The target is a HicB family antitoxin of a type II toxin-antitoxin system, from an unclassified Boseongicola.

Target sequence: MPDSFGYPAEITLDEDGRHVVTIPDFGWGATDGATLAEALAEARDLLRELIAGAMREARSLPDPSAPSGQQVLVVPPVQIALKAAFYEAFAGQACRGAASLASSASLRAKCGPC

Starting antibody Fv, with each chain numbered sequentially: VH: QVQLKESGPGLVAPSQSLSITCTVSGFSLTSDGVNWVRQPPGKGLEWLGMIFKGGGTFYNSALKSRLSISKDNSKSQVFLKMNSLHTDDTARYYCARQGDEFRLYWGQGTTLTVSS VL: DIQMTQSPASLSASVGETVTITCRASGNIKGGVAWYQQKQGKSPQLLVYYSDLLEDGVPSRFSGSGSGTQYSLKINSLQPEDFGSYYCQHGYYLSSTFGGGTKLEIK

The two are predicted to dock like this:
């Protein structure tokens, strides 16, 4: 259960030695840094952006994969983790009441067929 | 308003090098990356490479040995350099802003002809 | 690198028909697919991103779907302005690949 909303990240060196970070569970998103420490700091911000984007578009957050190979677990800033926890809890409540509250097209889109 | 405009030499001889400049406005190169894509006449789109907001670069593996992408954040310019040109490199060259979810927003493109 | 196999390469259909264009990725790209329309002589224009999200201003007759390695673009009730070429693209990792394209001709 991702109470912290941590996701495995992949770090790759480019030809100039820059560290490039991707977060594969989201299907997109990359960032970079000149050092490993900078790249990991950028990866926290990238993960914040990925989570915020999914919520903005009313999508479920992907289930985190177990880290494999040399992947590093990245945990987002606490503020977005709290928003994500509320988002997940709110989406669950909305689905249980959706038939009686089906006046909102936006709520229907978030839940799908309930 | 977001805009990208490609500017290049138009005509280049084989074996020489290409340099194309992408000038952007309406967004910062420190916030978004830029991709390069080309399209030979009558053919499909071919991704060439990208430069990230922090300056990291990645290239199409088939062309990697001949490509270089760089930028000048203060001038809002991204540069594509390609060495050892062949006639097969004749194409329209696009730069594109990379938005969230890897959405590309394209410039007008500029035509390069490689001919003797 | 992930390869994108797009089909069909060309397609003729009548106004009012529904068509579907597909892309198959050589590996799981987890919804990291965008679809572009390119009219003759113009730059590509984004239609759909992240598999099924419609870009603002794109008519609702366009829709995307898919997961894993299989993705589709569906055009309901074709209009005369829909002719042109269509491309899928993945941007999952440190590289990107376009599908081979589909030329849509409307009769």
């Amino acid at each position: 259960m991702p109470d912290s909303f941590g996701y495995p990240a992949e770090i790759t060196l480019d030809e100039d030695g820059r560290h490039v970070v991707t977060i594969p569970d989201f299907g997109w998103g990359a960032t970079d840094g000149a050092t490993l420490a900078e790249a990991l700091a950028e990866a926290r911000d990238l993960l914040r952006e990925l989570i915020a984007g999914a919520m903005r578009e009313a999508r479920s957050l992907p289930d985190p994969s177990a880290p494999s190979g040399q992947q590093v677990l990245v945990v987002p800033p606490v503020q977005i983790a709290l928003k994500a926890a509320f988002y997940e809890a709110f989406a669950g409540q909305a689905c249980r009441g959706a038939a009686s509250l089906a006046s909102s097209a936006s709520l229907r889109a978030k839940c799908g067929p309930c | 308003q977001v805009q990208l405009k490609e500017s290049g030499p138009g005509l280049v001889a084989p074996s020489q090098s290409l340099s194309i400049t992408c000038t952007v406005s309406g967004f910062s190169l420190t916030s978004d990356g830029v991709n390069w894509v080309r399209q030979p006449p009558g053919k499909g789109l071919e991704w060439l490479g990208m430069i990230f907001k922090g300056g990291g670069t990645f290239y199409n593996s088939a062309l990697k040995s001949r490509l270089s992408i760089s930028k000048d954040n203060s001038k809002s310019q991204v540069f594509l350099k390609m060495n050892s040109l062949h006639t097969d490199d004749t194409a329209r060259y696009y730069c594109a802003r990379q938005g969230d979810e890897f959405r590309l927003y394209w410039g007008q493109g500029t035509t390069l002809t490689v001919s003797s | 690198d992930i390869q994108m196999t797009q089909s069909p390469a060309s397609l003729s259909a009548s106004v009012g028909e529904t068509v579907t264009i597909t892309c198959r990725a050589s590996g799981n790209i987890k919804g990291g697919v965008a679809w572009y329309q390119q009219k003759q002589g113009k730059s590509p224009q984004l239609l759909v991103y992240y598999s099924d999200l419609l870009e603002d201003g794109v008519p609702s007759r366009f829709s995307g779907s898919g997961s894993g390695t299989q993705y589709s673009l569906k055009i309901n009730s074709l209009q005369p302005e829909d002719f042109g070429s269509y491309y899928c693209q993945h941007g999952y990792y440190l590289s990107s690949t376009f599908g081979g394209g589909t030329k849509l001709e409307i009769k």

All structures here were computed, and every verdict on binding rests on a prediction of the interface rather than a measurement.

The first mutant changed light-chain Leu94 to Phe in CDR-L3, where the leucine lay against the target's strand residues Val20 and Thr22. Predicted binding was weaker, and the starting design remained the reference. The phenylalanine could not be placed with confidence, so a poor fit of its rigid ring against the strands is only a possibility.

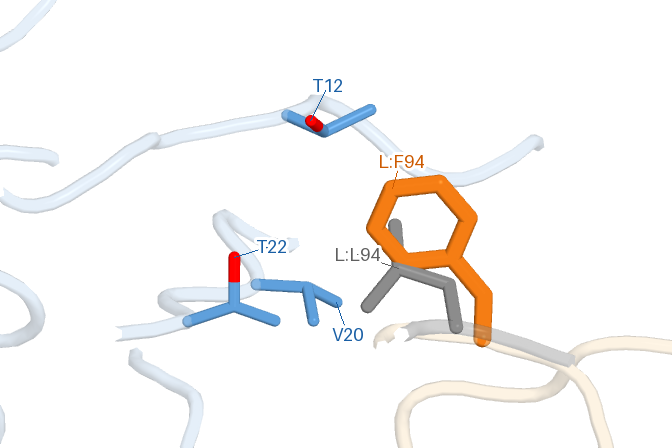
Light-chain Leu94 to Phe near target Thr12, Val20 and Thr22, with the old side chain in gray, the new one in orange and the target's residues in blue. Dashes in these pictures mark polar contacts in a single prediction; only those that persist from model to model count as bonds in the text.

Two substitutions were made together in CDR-H2, heavy-chain Phe52 to Leu and Gly54 to Arg. The phenylalanine had rested on target Ala30, and the glycine had formed backbone hydrogen bonds with target Arg18 and Asp32. The modelled interaction got stronger, and this mutant became the reference. The leucine kept the Ala30 contact, while the arginine formed a salt bridge with target Glu42. Target Arg59 also changed partners, from heavy-chain Glu101 to light-chain Asp52. A positive charge beside an acidic helix plausibly helped, but neither substitution was tested alone.

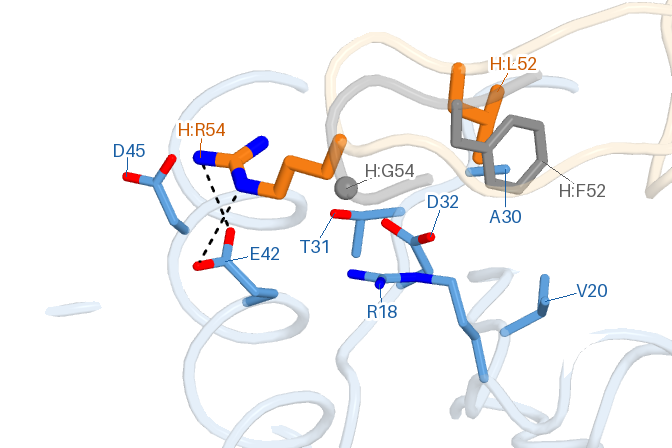
Heavy-chain Phe52 to Leu and Gly54 to Arg, with target Arg18, Ala30, Asp32 and Glu42.

Light-chain Tyr93, which touched target Thr22 and Pro24 from CDR-L3, was changed to Ile. The substitution was predicted to be harmless but brought no gain, and it was not kept. Isoleucine covered the same two residues, suggesting that this contact needed no aromatic ring.

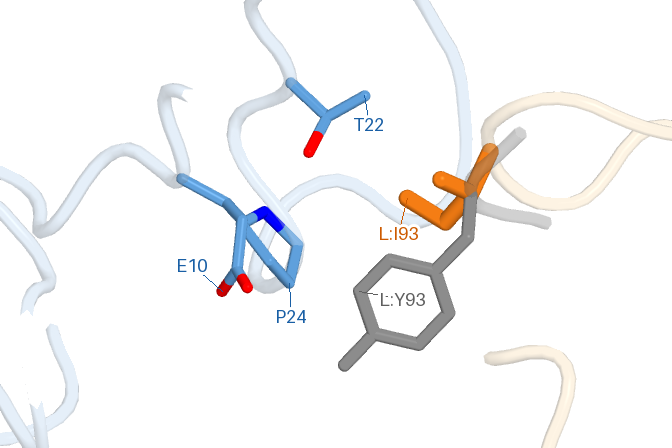
Light-chain Tyr93 to Ile, with target Glu10, Thr22 and Pro24.

Its neighbor, light-chain Tyr92, hydrogen-bonded to the backbone of target Pro24 and lay against Gly27. Changing Tyr92 to Trp left predicted binding about the same, so the reference stood. Tryptophan retained the Gly27 contact without the hydrogen bond, and light-chain Asp52 lost its salt bridge to target Arg59. Either those polar contacts mattered little or the broader ring made up for them.

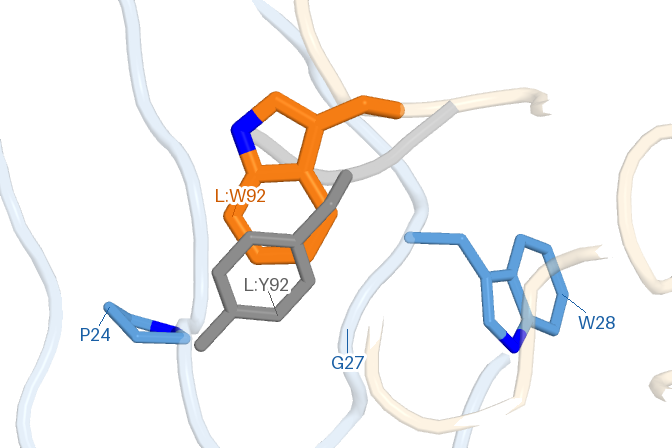
Light-chain Tyr92 to Trp, with target Pro24, Gly27 and Trp28.

The next mutant changed heavy-chain Glu101 to Phe in CDR-H3. In the reference, the glutamate touched only target Trp28. Predicted binding was much stronger, and the mutant became the new reference. The ring spanned Trp28 and the target's helical residues Gly53 and Glu57. Because glycine has no side chain, it leaves a helix surface open to a flat ring. Covering that surface and the tryptophan, while removing an unpaired charge, probably explained the gain.

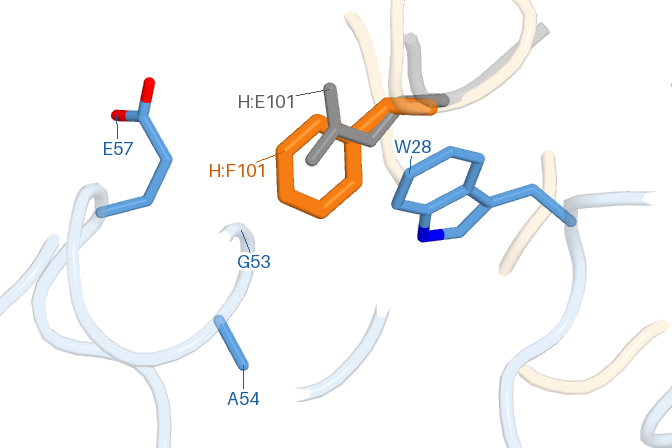
Heavy-chain Glu101 to Phe, with target Trp28, Gly53, Ala54 and Glu57.

In the framework, light-chain Tyr49 formed a hydrogen bond with target Glu57. The substitution of Tyr49 to His was predicted to be harmful and was dropped. Histidine still touched Glu57 but made no hydrogen bond. Contacts shifted farther away too: heavy-chain Lys53 gained a salt bridge with target Asp45, while heavy-chain Leu52 left target Ala30 and light-chain Tyr50 left target Trp28. The tyrosine may have helped to seat the surrounding loops.

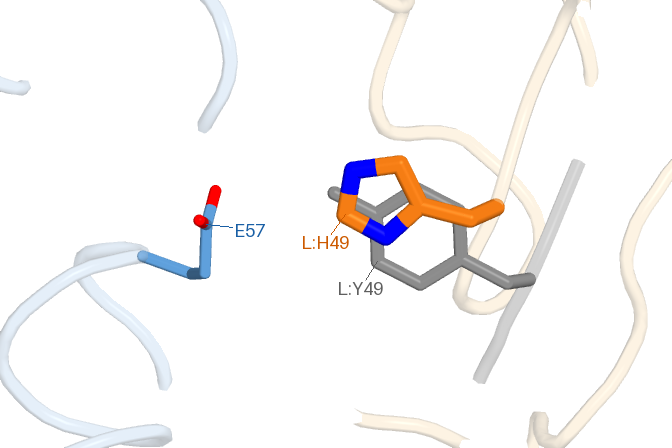
Light-chain Tyr49 to His, with target Glu57.

Light-chain Tyr93, which by now had no steady contact with the target, was changed to Asn. The modelled interaction got stronger, and the substitution was carried into the reference. Asparagine only grazed target Thr22, and light-chain Tyr50 moved from target Arg59 to Gly27. These contacts did not explain the gain, although a small polar residue may have suited the loop better than either tyrosine or isoleucine.

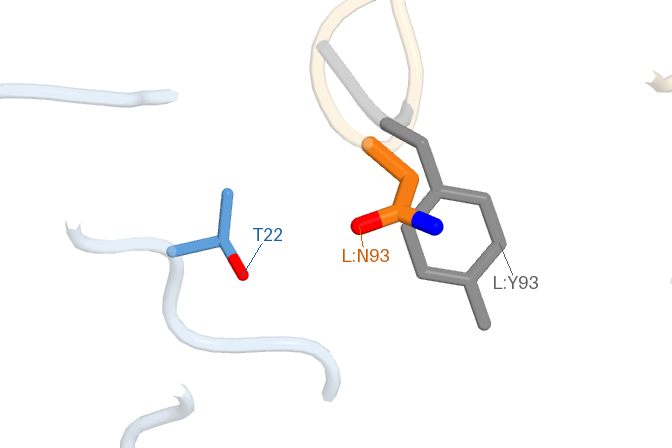
Light-chain Tyr93 to Asn, with target Thr22.

In CDR-L1, light-chain Gly32 just brushed target Gly27. With Gly32 changed to Arg, predicted binding was much weaker, and the mutant was set aside. The arginine touched target Phe26 and hydrogen-bonded to the backbone of Asp25 and Phe26, and other polar contacts appeared. However, light-chain Lys30 lost its bond to target Pro24, and CDR-H2 lost contacts with target Arg18 and Thr31. A long side chain in so close a space probably shifted the whole antibody, at a cost the new bonds could not repay.

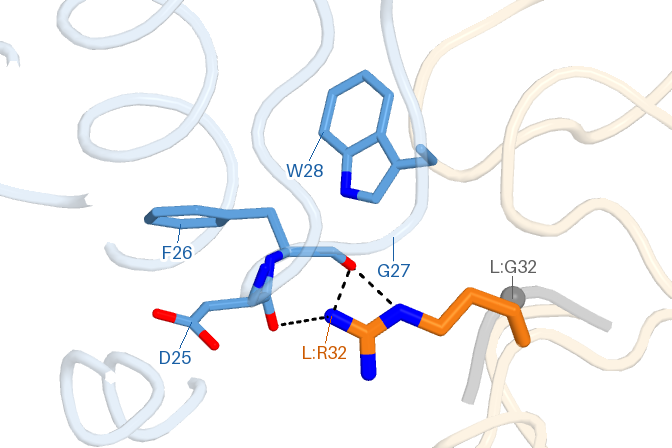
Light-chain Gly32 to Arg, with target Asp25, Phe26, Gly27 and Trp28.

Heavy-chain Phe58, lying against target Val20 from CDR-H2, was changed to Val. This was predicted to be helpful, and the mutant took over as the reference. Valine scarcely reached Val20, but its neighbors gained contacts: heavy-chain Leu52 and Arg54 engaged target Asp32, and heavy-chain Lys53 paired with target Glu42. Light-chain Tyr49 lost its hydrogen bond to target Glu57. Removing the ring may have let CDR-H2 settle more fully against the acidic patch.

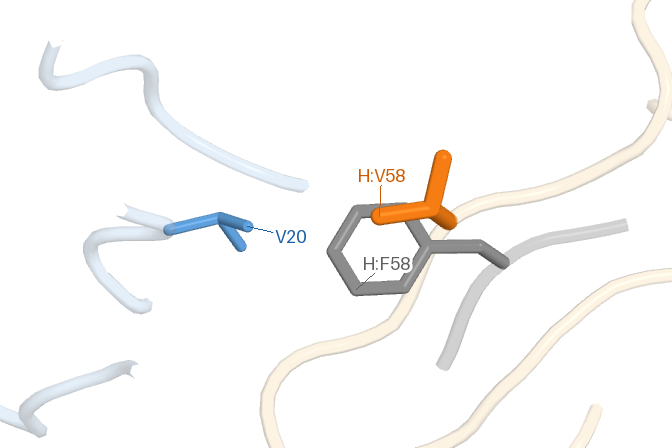
Heavy-chain Phe58 to Val, with target Val20.

Light-chain Tyr49, now only skimming target Glu57, was changed to Lys. The modelled interaction got weaker, so the tyrosine stayed. Despite its opposite charge, lysine formed no salt bridge with Glu57. Light-chain Lys30 paired with target Asp25, but both it and light-chain Tyr92 lost their bonds to the backbone of target Pro24. Taken with the histidine mutant, this suggested that Tyr49 mattered more for supporting its surroundings than for its own hydrogen bond.

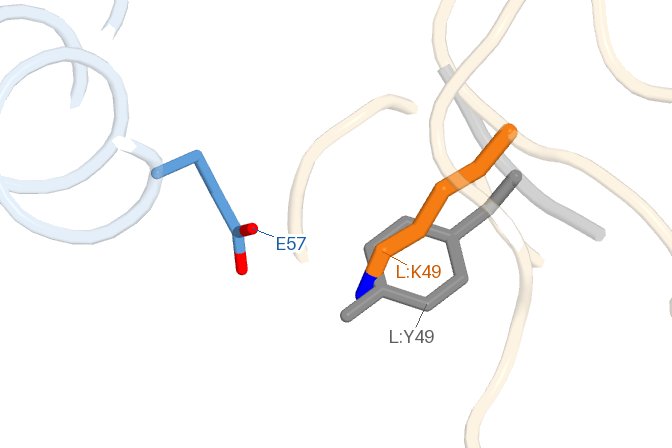
Light-chain Tyr49 to Lys, with target Glu57.

Heavy-chain Asp100 in CDR-H3 rested on target Trp28 and formed a salt bridge with Arg56. Changing Asp100 to Glu made no appreciable difference to predicted binding, and the reference was retained. Glutamate preserved both contacts but came close to the like charge of target Glu49. Either acid could evidently serve Arg56, with no benefit from extra length.

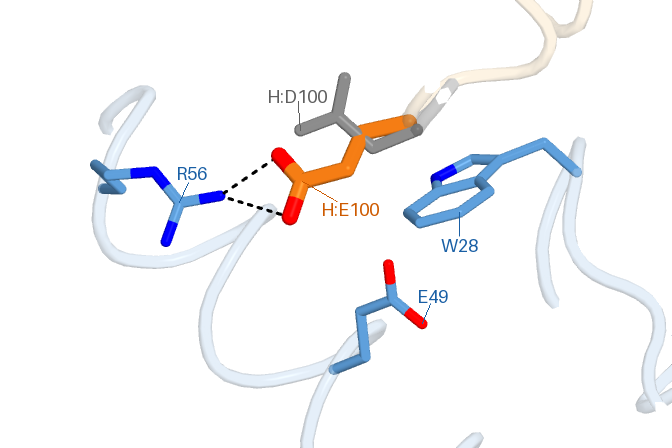
Heavy-chain Asp100 to Glu, with target Trp28, Glu49 and Arg56.

Another mutant changed heavy-chain Phe101 to Leu, replacing the ring that covered target Trp28, Gly53 and Glu57. Predicted binding was far weaker, and phenylalanine was kept. Leucine touched Trp28 but not the helix, and the light chain lost both hydrogen bonds to target Pro24, despite gaining a salt bridge to Asp25. Hydrophobicity alone seemed insufficient, as a branched side chain lacks the reach and flat face of a ring.

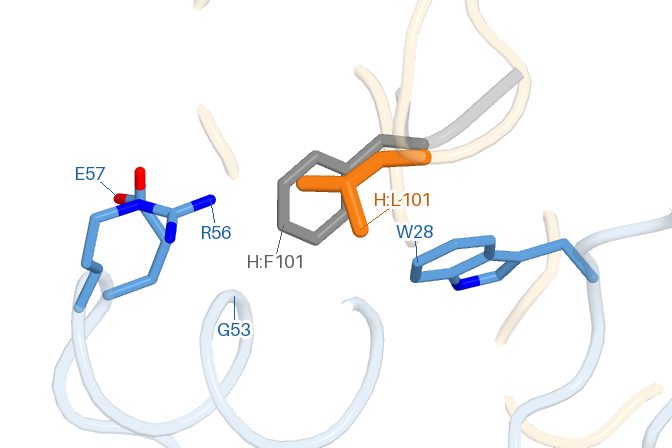
Heavy-chain Phe101 to Leu, with target Trp28, Gly53, Arg56 and Glu57.

Light-chain Leu94, still against target Val20 and Thr22, was changed to Arg. The modelled interaction was essentially unchanged, and the substitution was not adopted. Arginine gave up Val20, kept Thr22, and added a salt bridge to target Glu10 and a hydrogen bond to Thr12. These polar contacts may simply have offset the lost nonpolar one. The site thus appeared to accept a flexible side chain more readily than the ring tried earlier.

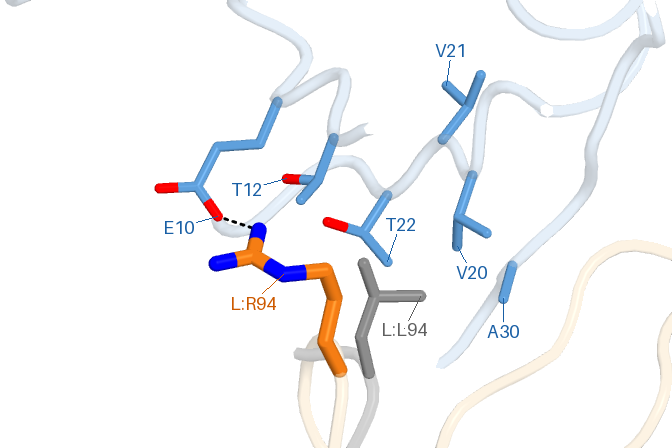
Light-chain Leu94 to Arg, with target Glu10, Thr12, Val20 and Thr22.

Light-chain Ile29, in marginal contact with target Gly27 from CDR-L1, was changed to Leu. This was predicted to be harmless, with no advantage over the reference, which stood. The leucine was equally remote, as might be expected of a similar side chain at the fringe of the interface.

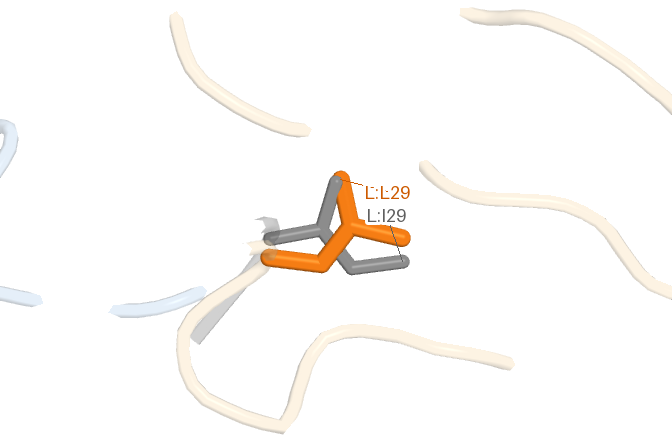
Light-chain Ile29 to Leu, with no target residue near enough to be drawn.

A double mutant combined heavy-chain Gly55 to Leu with light-chain Lys30 to Gly. The glycine had made a backbone hydrogen bond with target Asp32, while the lysine had bonded to the backbone of target Pro24 and lain against Phe26. Predicted binding was weaker, and neither substitution was kept. The leucine preserved the Asp32 bond and touched target Arg18, but heavy-chain Arg54 lost its bond to that residue. The new glycine lost both of the lysine's contacts and only brushed target Gly27. Either a disturbed CDR-H2 or a looser hold on the target loop could have been responsible.

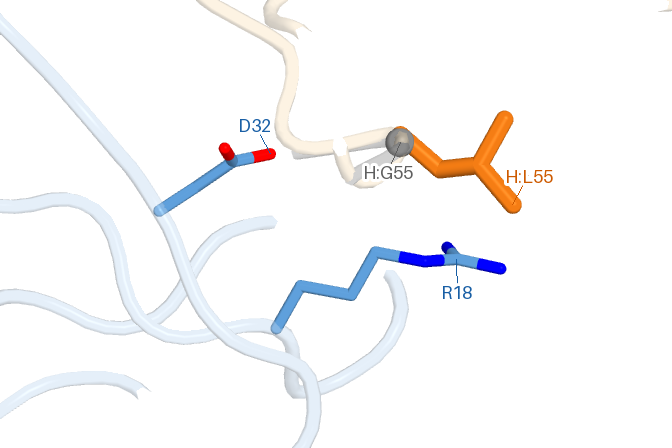
Heavy-chain Gly55 to Leu, with target Arg18 and Asp32.

Changing heavy-chain Phe101 to Gly removed the side chain that lay across target Trp28, Gly53 and Glu57. The modelled interaction got weaker, and the reference held. Glycine hardly touched Trp28, and heavy-chain Asp100 lost its salt bridge to target Arg56, so the ring may also have steadied its neighbor. The contacts did not explain why glycine cost less than leucine had.

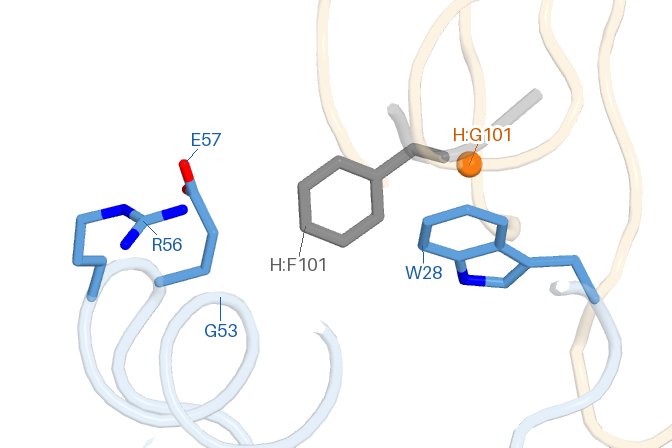
Heavy-chain Phe101 to Gly, with target Trp28, Gly53, Arg56 and Glu57.

Heavy-chain Gln98 to Glu was paired with heavy-chain Phe101 to Tyr. The glutamine had no lasting target contact, whereas the phenylalanine covered target Trp28, Gly53 and Glu57. Together the substitutions were predicted to be harmless but no better, and they were not carried forward. The glutamate also stayed clear of the target. Tyrosine lost Glu57 but covered Trp28 and Gly53 and hydrogen-bonded to the Gly53 backbone. This was consistent with a preference for an aromatic ring, although the two effects were not separated.

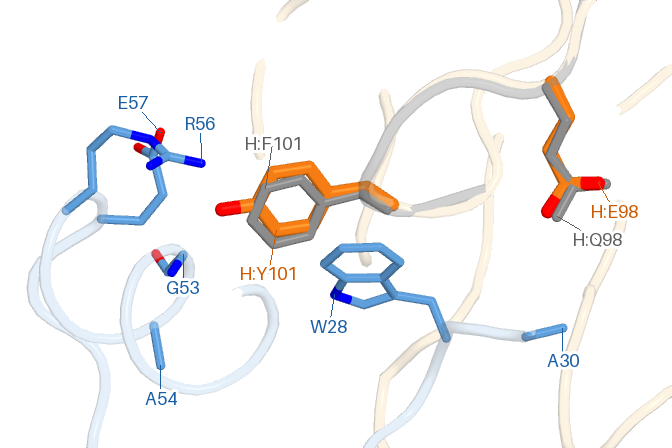
Heavy-chain Gln98 to Glu and Phe101 to Tyr, with target Trp28, Gly53, Arg56 and Glu57.

The best design overall carried heavy-chain Phe52 to Leu, Gly54 to Arg, Phe58 to Val and Glu101 to Phe, together with light-chain Tyr93 to Asn. Its interface was modelled with confidence, and its predicted binding was much stronger than that of the starting design.

Its sequence was: VH: QVQLKESGPGLVAPSQSLSITCTVSGFSLTSDGVNWVRQPPGKGLEWLGMILKRGGTVYNSALKSRLSISKDNSKSQVFLKMNSLHTDDTARYYCARQGDFFRLYWGQGTTLTVSS VL: DIQMTQSPASLSASVGETVTITCRASGNIKGGVAWYQQKQGKSPQLLVYYSDLLEDGVPSRFSGSGSGTQYSLKINSLQPEDFGSYYCQHGYNLSSTFGGGTKLEIK

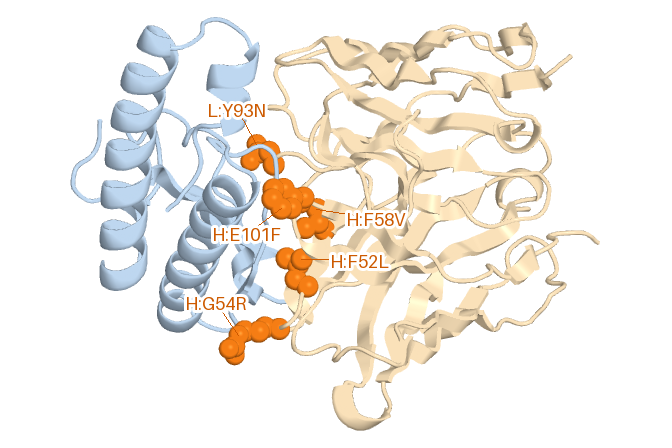
The whole final complex, with the target in pale blue, the binder in pale orange and the side chains that differ from the start as orange spheres.

Against this target, the predictions most clearly favored an aromatic ring at heavy-chain position 101, lying across target Trp28 and the helix at Gly53, beside an acid at heavy-chain position 100 that paired with target Arg56. They also favored a CDR-H2 that offered positive charges, heavy-chain Lys53 and Arg54, to the target's Glu38 and Glu42 patch and backbone hydrogen bonds to target Asp32. The modest side chains of heavy-chain Leu52 and Val58 accompanied this arrangement, though only the valine was tested alone.

In the light chain, the favored design held the target loop from Pro24 to Trp28 with Lys30, Tyr50 and Tyr92, and had tyrosine at position 49, glycine at 32, a small polar asparagine at 93 and leucine at 94, where arginine did about as well. The predictions argued against glutamate, leucine or glycine at heavy-chain position 101 and, in the light chain, against arginine at 32, histidine or lysine at 49 and phenylalanine at 94. New polar contacts were not enough to improve predicted binding when they came at the expense of the existing fit.